Side-chain swaps in an antibody against a Bacteroidota AIG2-like protein

The target was a Bacteroidota protein containing a gamma-glutamylcyclotransferase AIG2-like domain. Its modelled binding site spread across helices, loops and strands, mixing hydrophobic patches with charged side chains.

Target sequence: MADYLFVYGTLRKNYDLKLKNKVAAHVQYVGQGKVGASLYDIGRYPGAIRDSKGTEVIGDLFLLTDPERVLKVLDKYEGLSGPEDKTAEFVRKKTNVRLRTGETKKAWIYWYNFDPSGKVKIRHKDYLNYLKNKTI

Starting antibody Fv: VH: DVQLQESGPSLVKPSQTLSLTCSVTGDSLLAGIWSWIRKFPGNRLEYMGYVDFLGRTAYNPSLKSRISITRDTSKNQYYLDLNSVTTEDTATYYCANLRPDYWGQGTLVTVSA VL: DIVLTQSPATLSVTPGNSVSLSCRASQSAGQYLHWYQQKSHESPRLLIKYASNRASGIPSRFRGRGRGTRFRLSINSVETEDFGMYFCQQRAYYIDTFGGGTKLEIK

Here is the predicted structure of the unmutated complex.
Amino acid sequence: MADYLFVYGTLRKNYDLKLKNKVAAHVQYVGQGKVGASLYDIGRYPGAIRDSKGTEVIGDLFLLTDPERVLKVLDKYEGLSGPEDKTAEFVRKKTNVRLRTGETKKAWIYWYNFDPSGKVKIRHKDYLNYLKNKTI
Amino acid sequence: DVQLQESGPSLVKPSQTLSLTCSVTGDSLLAGIWSWIRKFPGNRLEYMGYVDFLGRTAYNPSLKSRISITRDTSKNQYYLDLNSVTTEDTATYYCANLRPDYWGQGTLVTVSA
Amino acid sequence: DIVLTQSPATLSVTPGNSVSLSCRASQSAGQYLHWYQQKSHESPRLLIKYASNRASGIPSRFRGRGRGTRFRLSINSVETEDFGMYFCQQRAYYIDTFGGGTKLEIK
Repeated sequence: MADYLFVYGTLRKNYDLKLKNKVAAHVQYVGQGKVGASLYDIGRYPGAIRDSKGTEVIGDLFLLTDPERVLKVLDKYEGLSGPEDKTAEFVRKKTNVRLRTGETKKAWIYWYNFDPSGKVKIRHKDYLNYLKNKTI
Repeated sequence: DVQLQESGPSLVKPSQTLSLTCSVTGDSLLAGIWSWIRKFPGNRLEYMGYVDFLGRTAYNPSLKSRISITRDTSKNQYYLDLNSVTTEDTATYYCANLRPDYWGQGTLVTVSA
Repeated sequence: DIVLTQSPATLSVTPGNSVSLSCRASQSAGQYLHWYQQKSHESPRLLIKYASNRASGIPSRFRGRGRGTRFRLSINSVETEDFGMYFCQQRAYYIDTFGGGTKLEIK
């Protein structure tokens, strides 16, 4: 059974990630895609909140060749005690991802689960482009 | 699995530069945010700053003119340089990655003539 | 800068009794407030993340609550291994800050 993962932040293709060496053998890059979401700057990483009003966030889609192993590692990275942890900063759910090819894939995503009030709403759809102009 | 280890001198003279190394095993510096934190005598903790996965830095404003955090990704190490130290910089220095929560064991640096 | 003020500075307690530690922020930290324990000669240990979520392996006698500018850490039925320093930390902004600490000591 094929599982996909959509990443929009620090795990994207153009950057080596904290967990890359632990999961790299178990993922295959599919391509760039978009999800309906609003994007916030949490401070050191982004958080996406599902948004059905036409706002989109750009990210990368990966095929998970060993989903159980990969998701176990990433859940720890994102601070989940398990897939049903409703109190964590991020929650993992499936959503539709539209690829640049026009295809739609159902994929896992880590949605931001806290109230983003007081956080900067990112006007750019692409977190990596936002980072190029961010002064810290 | 992830381990952080501080290394460097335990004694530094006033006006010199304090230089420390954090060696990281079990994870890559190319992912995440890598911090320096110090604990003063009297148990006060101070967040000093970080270097992120893009090599960008942010520093505590109280240290901004004196602090530099750099990295060497080929050695999987990151560094603290604190210029123009005084006896008030005597502290235990920790390297840390706070997501997830990993800390080094800490290294005591005494600034004394 | 966000300033975290912890009180009391020292808290003496007989094992078996319960205590509550306070942390107040000079401006809102939302729920981005964490609690650490540090015993002598050890690195800090994360107890509570995001005001109320126990970290992995932390006993249920530790409970956090609060939001915004007022936070508390409760320890029900203090055990002898609980004595040491307790720090709050905010991660709501770019640079973290720590409270001044509460020393929990045997009465």

All structures and binding effects were computed, not measured. Numbering runs sequentially along each chain; antibody residues are labelled VH or VL, and unlabelled residues belong to the target. Each step was made on the best design so far, called the reference, and compared with it.

1. VH received methionine in place of Ile33, lysine in place of Leu54 and asparagine in place of Arg56. The isoleucine had rested against target Arg44 and the leucine against Leu131, while the arginine grazed Leu131, Lys134 and Ile136. The variant scored far below the reference and gave no reliable pose. Putting a charge beside hydrophobic Leu131 may have contributed.

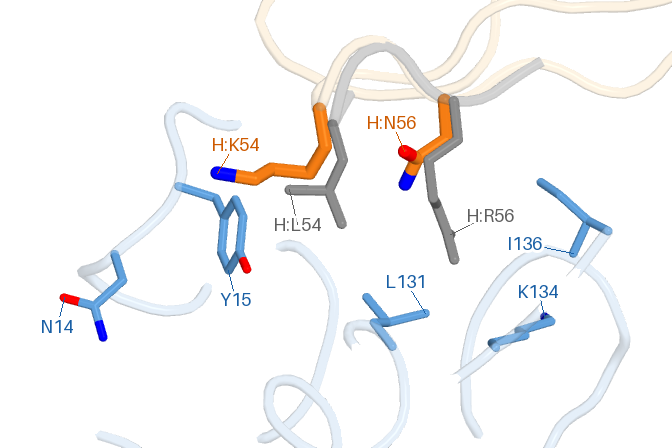
VH Leu54 to lysine and VH Arg56 to asparagine near target Leu131, Lys134 and Ile136, with old side chains gray, new ones orange and target residues blue. Each close-up shows one of several predicted models, with close polar atoms joined by dashes; only those that persist from model to model count as bonds in the text.

2. Asparagine was put in place of VL Gln31, which lay against Phe114. This swap was predicted to be highly damaging, and the complex could not be modelled with confidence. Asparagine keeps the amide but is one carbon shorter, so reach may have mattered.

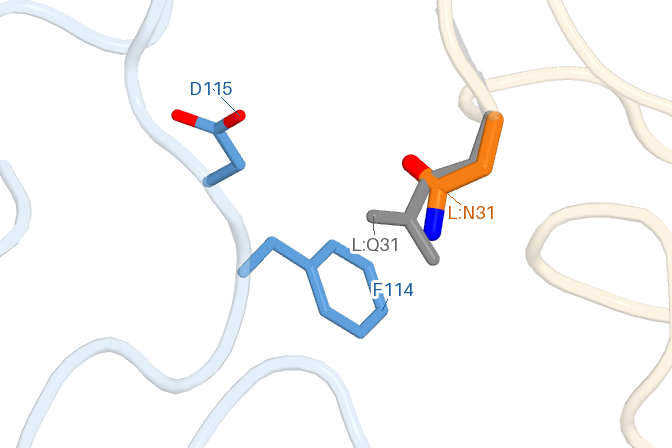
VL Gln31 to asparagine, beside target Phe114 and Asp115.

3. VH took tryptophan in place of Leu30, isoleucine in place of Arg99 and glutamate in place of Pro100. The leucine had touched target Asp16, the arginine had met Tyr45 and formed a salt bridge with Glu78, and the proline had brushed Tyr77. The set was predicted to be strongly deleterious. No dependable pose emerged, but removing a positive charge and adding a negative one near Glu78 was a plausible cause.

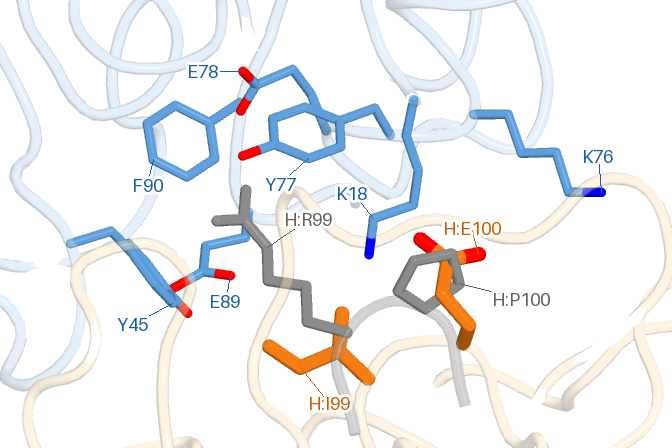
VH Arg99 to isoleucine and VH Pro100 to glutamate, near target Tyr45, Tyr77 and Glu78.

4. Tyrosine was tried in place of VH Gly26, which only skimmed Lys22. The swap was predicted to be neutral and was not kept. The ring found no lasting partner, suggesting room for bulk here but little to gain.

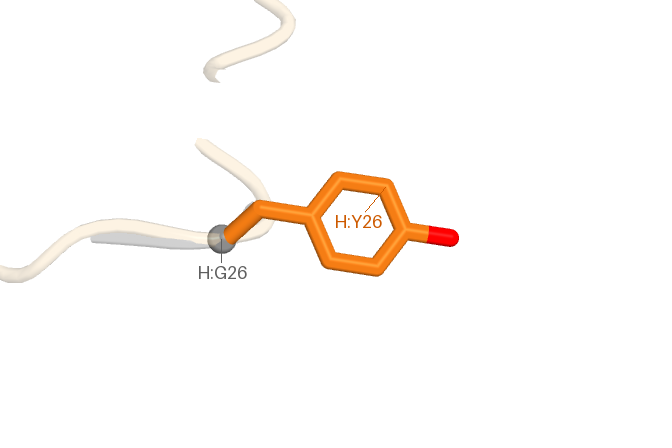
VH Gly26 to tyrosine, with no target residue close enough to draw.

5. VH received phenylalanine in place of Leu29, asparagine in place of Gly32 and methionine in place of Leu98, none of which had steadily touched the target. The variant scored above the reference and replaced it, carrying all three swaps forward. VH Phe29 settled against Leu19 and Val73, and VH Asn32 against Tyr77; VH Met98 made no steady contact, and VL Tyr32 lost its packing with Tyr112. Better coverage of the hydrophobic patch probably helped, though no swap was tested alone.

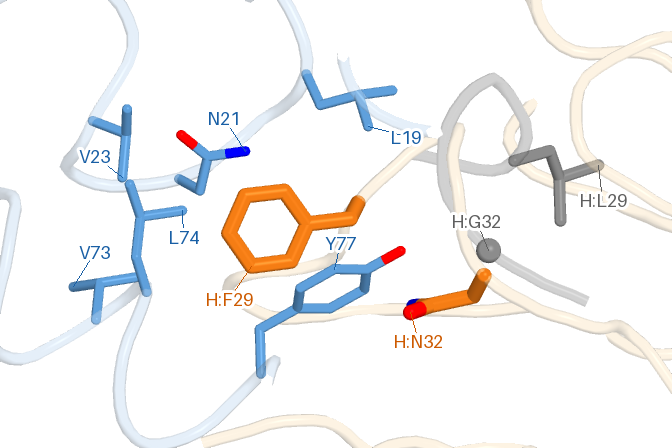
VH Leu29 to phenylalanine and VH Gly32 to asparagine, near target Leu19, Val73 and Tyr77.

6. Aspartate went in place of VL Asn53, which hydrogen-bonded to the Thr87 backbone. The change was predicted to be deleterious. The aspartate only grazed Thr87, although VH Asp1 gained a salt bridge with Lys76. Unlike an amide, a carboxylate cannot donate a hydrogen bond, which may explain the decline.

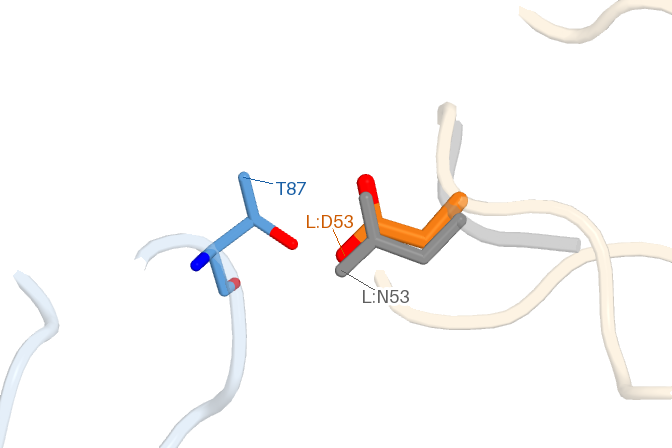
VL Asn53 to aspartate, beside target Thr87.

7. This step put phenylalanine in place of VH Leu30, isoleucine in place of VL Tyr32 and tyrosine in place of VL Arg91. In the reference, only VL Tyr32 had steady contacts, hydrogen-bonding to Tyr112 and lying against Phe114 and Lys119. The design scored far below the reference. In a shifted pose, VH Phe30 entered the patch around Val73 and Tyr77, and VL Tyr91 engaged Arg44 and Tyr45. However, VL Ile32 kept only Phe114, VH Phe29 left Val73, and VL Tyr94 lost Asp41 and Gly43. The new contacts apparently could not repay those losses.

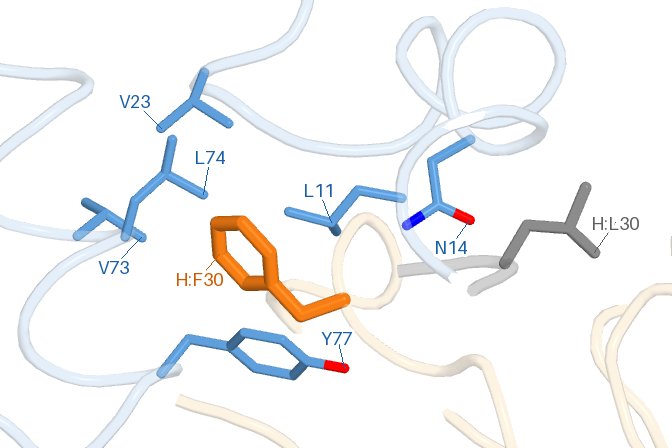
VH Leu30 to phenylalanine, among target Leu11, Val23, Val73, Leu74 and Tyr77.

8. The swaps were proline in place of VH Ile33, leucine in place of VH Pro100 and aspartate in place of VL Arg91. The old residues had, respectively, pressed against Arg44, brushed Lys76 and made no steady contact. Together the changes were predicted to be severely damaging. VH Pro33 still met Arg44, VH Leu100 grazed it and VL Asp91 formed a salt bridge with it, among other gains. VL Tyr94 lost contacts with Asp41, Gly43 and Lys134, which perhaps counted for more.

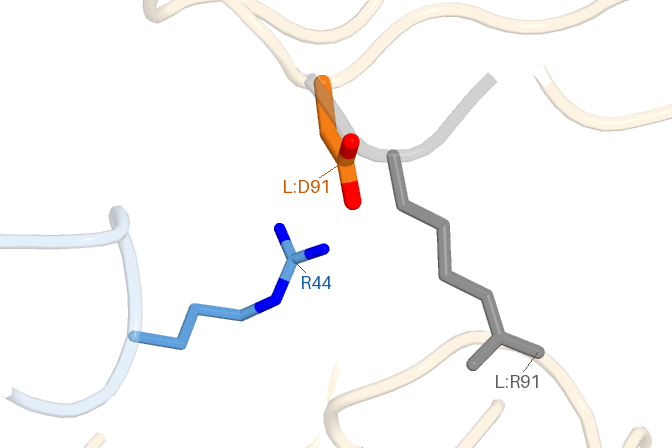
VL Arg91 to aspartate, beside target Arg44.

9. Tyrosines went in place of VH Phe53 and VH Arg99, with alanine in place of VL Tyr93. The phenylalanine had touched Thr10, the arginine had contacted Tyr45 and Phe90 while pairing with Glu78, and VL Tyr93 had skimmed Arg44. This combination scored far below the reference. Its placement was too uncertain to interpret, though tyrosine could not have preserved the salt bridge.

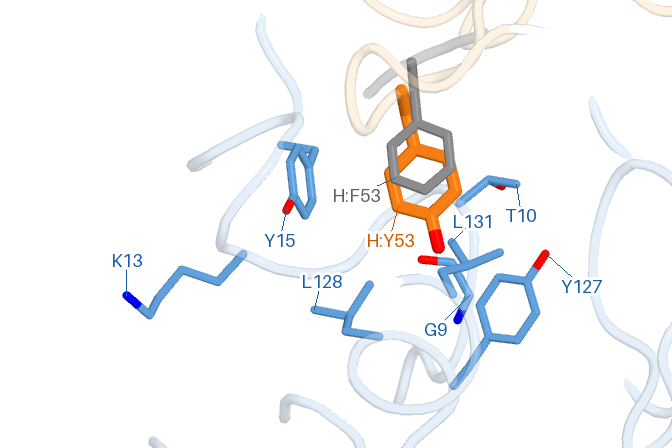
VH Phe53 to tyrosine, near target Thr10, Tyr127, Leu128 and Leu131.

10. VH took asparagine in place of Leu30, lysine in place of Thr57 and glutamine in place of Arg99. The leucine had no steady partner, the threonine grazed target Ile136, and the arginine engaged Tyr45, Phe90 and Glu78. A strongly deleterious effect was predicted. All three new residues made only glancing contacts, although VH Arg56 gained packing against Ile136. Neutral glutamine's inability to form the Glu78 salt bridge was a likely contributor.

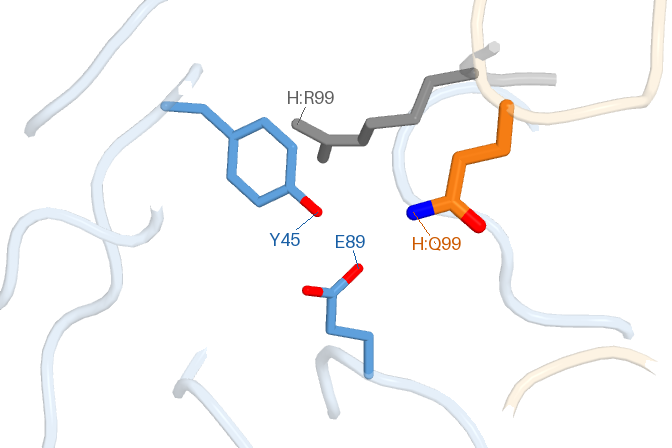
VH Arg99 to glutamine, near target Tyr45 and Glu89.

11. Glutamate was put in place of VH Asp27, and arginines in place of VH Phe53 and VL Tyr50. The aspartate lacked a steady contact, the phenylalanine touched Thr10, and the tyrosine lay against Phe114 and Glu89, hydrogen-bonding to the latter. The result scored far below the reference, with no trustworthy pose. Flexible, charged side chains may have been poor substitutes for the two rings.

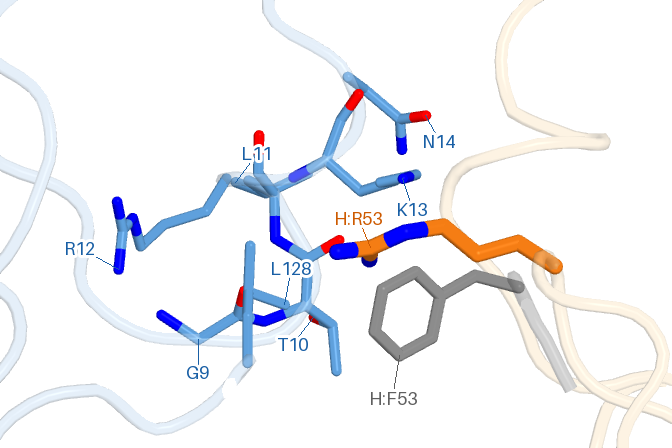
VH Phe53 to arginine, near target Thr10, Arg12, Lys13 and Leu128.

12. Phenylalanines went in place of VH Arg99 and VL Asp96, and isoleucine in place of VL Tyr94. The charged residues had paired with Glu78 and Arg44, respectively; the tyrosine had hydrogen-bonded to Asp41 and Lys134 and touched Gly43 and Ile136. These swaps were predicted to be very damaging. No reliable complex was obtained, possibly because the hydrophobic replacements could supply none of those polar bonds.

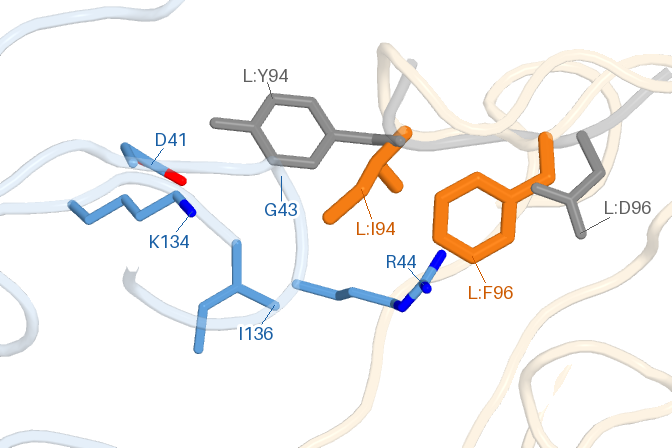
VL Tyr94 to isoleucine and VL Asp96 to phenylalanine, near target Asp41, Arg44 and Lys134.

13. Histidine was tried in place of VL Tyr93, which scarcely reached Arg44. It was predicted to be tolerated, scoring about level with the reference, which stayed unchanged. Histidine made no steady contact, consistent with a peripheral position. VL Tyr94 lost its hydrogen bond to Asp41, suggesting that this bond alone mattered little.

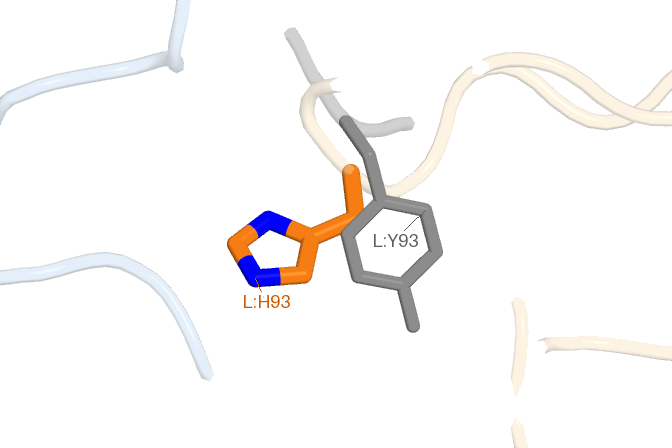
VL Tyr93 to histidine, with no target residue near enough to show.

14. This step combined aspartate in place of VH Asn32, serine in place of VL Tyr94 and tryptophan in place of VL Asp96. The asparagine had met Tyr77, the tyrosine had spanned Asp41, Gly43, Lys134 and Ile136, and VL Asp96 had paired with Arg44. The variant scored below the reference. VH Asp32 merely brushed Thr10 and Tyr77, while VL Ser94 made a backbone hydrogen bond to Arg44 and VL Trp96 lay against it. Those contacts may have partly offset the lost packing and salt bridge.

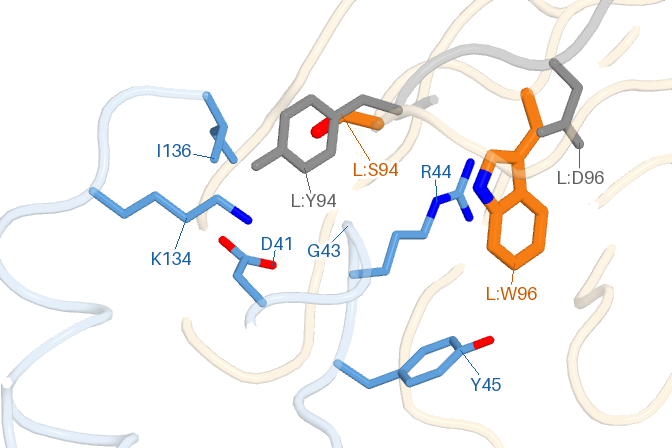
VL Tyr94 to serine and VL Asp96 to tryptophan, near target Arg44, Lys134 and Ile136.

15. VL received tryptophan in place of Tyr32, arginine in place of Tyr50 and proline in place of Tyr94. Among other contacts, these tyrosines had hydrogen-bonded to target Tyr112, Glu89 and Lys134, respectively. The trio of swaps was predicted to be highly deleterious. Tryptophan reached Ile42, Tyr112, Lys119 and the Ser117 backbone, but arginine kept only Phe114 and proline had no steady partner. VL Gln31, VL Asn53 and VL Ala92 also lost contacts, suggesting a broad loosening on this side.

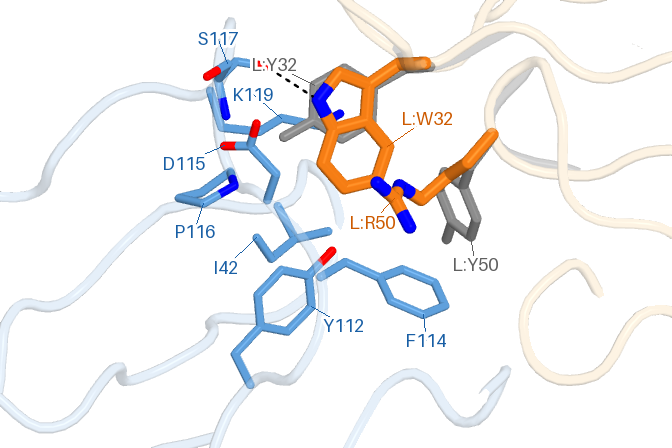
VL Tyr32 to tryptophan and VL Tyr50 to arginine, near target Tyr112, Phe114 and Lys119.

16. Arginine in place of VL Tyr50, the partner of Glu89 and Phe114, was then tested alone. It scored far below the reference. The arginine touched Phe114 but formed no salt bridge with Glu89, and VL Asn53 lost its bond to Thr87. Opposite charge apparently could not replace the fit of the ring and its hydroxyl.

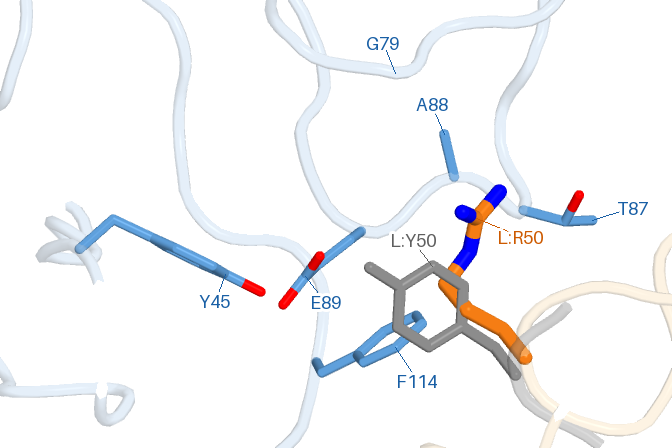
VL Tyr50 to arginine, near target Thr87, Glu89 and Phe114.

17. Glycine went in place of VH Ala31, which had no steady contact in the reference. The swap was predicted to be beneficial and was kept. The glycine backbone hydrogen-bonded to Asp16, VH Phe29 reached Leu11, and salt bridges joined VH Asp1 to Lys76 and VH Asp27 to Lys22. Glycine's small size and backbone freedom probably let the loop settle closer.

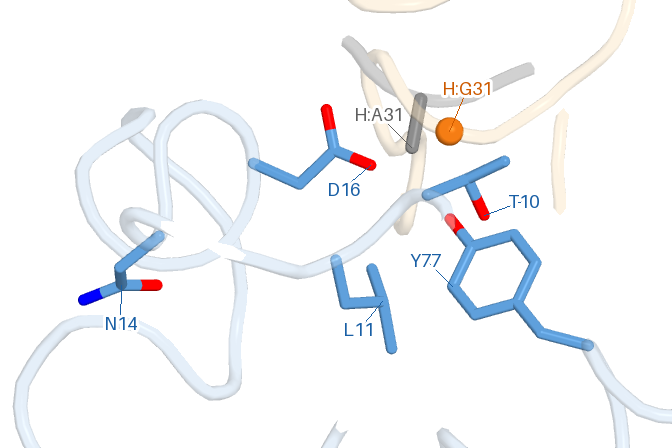
VH Ala31 to glycine, near target Leu11, Asp16 and Tyr77.

The best design came from step 17 and carried four VH swaps, to Phe29, Gly31, Asn32 and Met98. It scored far above the start, and its interface was predicted with moderate confidence.

Final sequence: VH: DVQLQESGPSLVKPSQTLSLTCSVTGDSFLGNIWSWIRKFPGNRLEYMGYVDFLGRTAYNPSLKSRISITRDTSKNQYYLDLNSVTTEDTATYYCANMRPDYWGQGTLVTVSA VL: DIVLTQSPATLSVTPGNSVSLSCRASQSAGQYLHWYQQKSHESPRLLIKYASNRASGIPSRFRGRGRGTRFRLSINSVETEDFGMYFCQQRAYYIDTFGGGTKLEIK

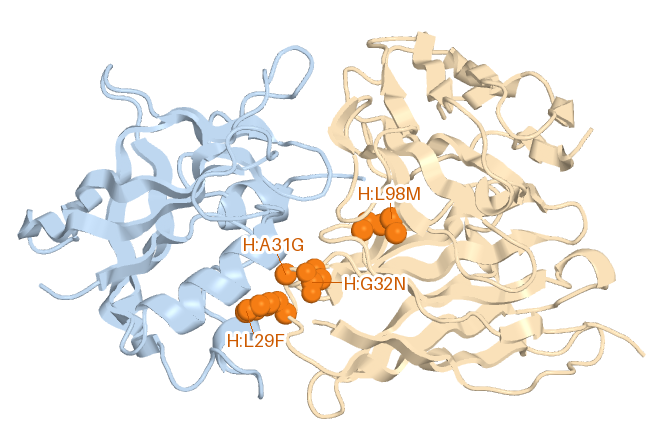
The whole final complex, with the target pale blue, the binder pale orange and side chains that differ from the start as orange spheres.

The predictions favored a first VH loop fitted closely to the hydrophobic patch around Leu11, Val73 and Tyr77. That fit involved an aromatic ring at VH 29, glycine at VH 31 and asparagine at VH 32, although only the glycine's benefit was isolated. Nearby, hydrophobic VH Phe53 and VH Leu54 covered Leu131, while VH Arg99 and VL Asp96 supplied opposite charges for Glu78 and Arg44. These four residues were changed only alongside other swaps, always unfavorably.

In VL, single swaps supported keeping glutamine at 31 for Phe114, tyrosine at 50 for Glu89 and, less firmly, asparagine at 53, whose Thr87 bond was absent from the final model. Combined swaps also pointed to tyrosines at VL 32 and VL 94. The predictions argued against trading contacting rings for charged side chains, removing the salt-bridge partners, or adding contacts at the expense of established VL ones.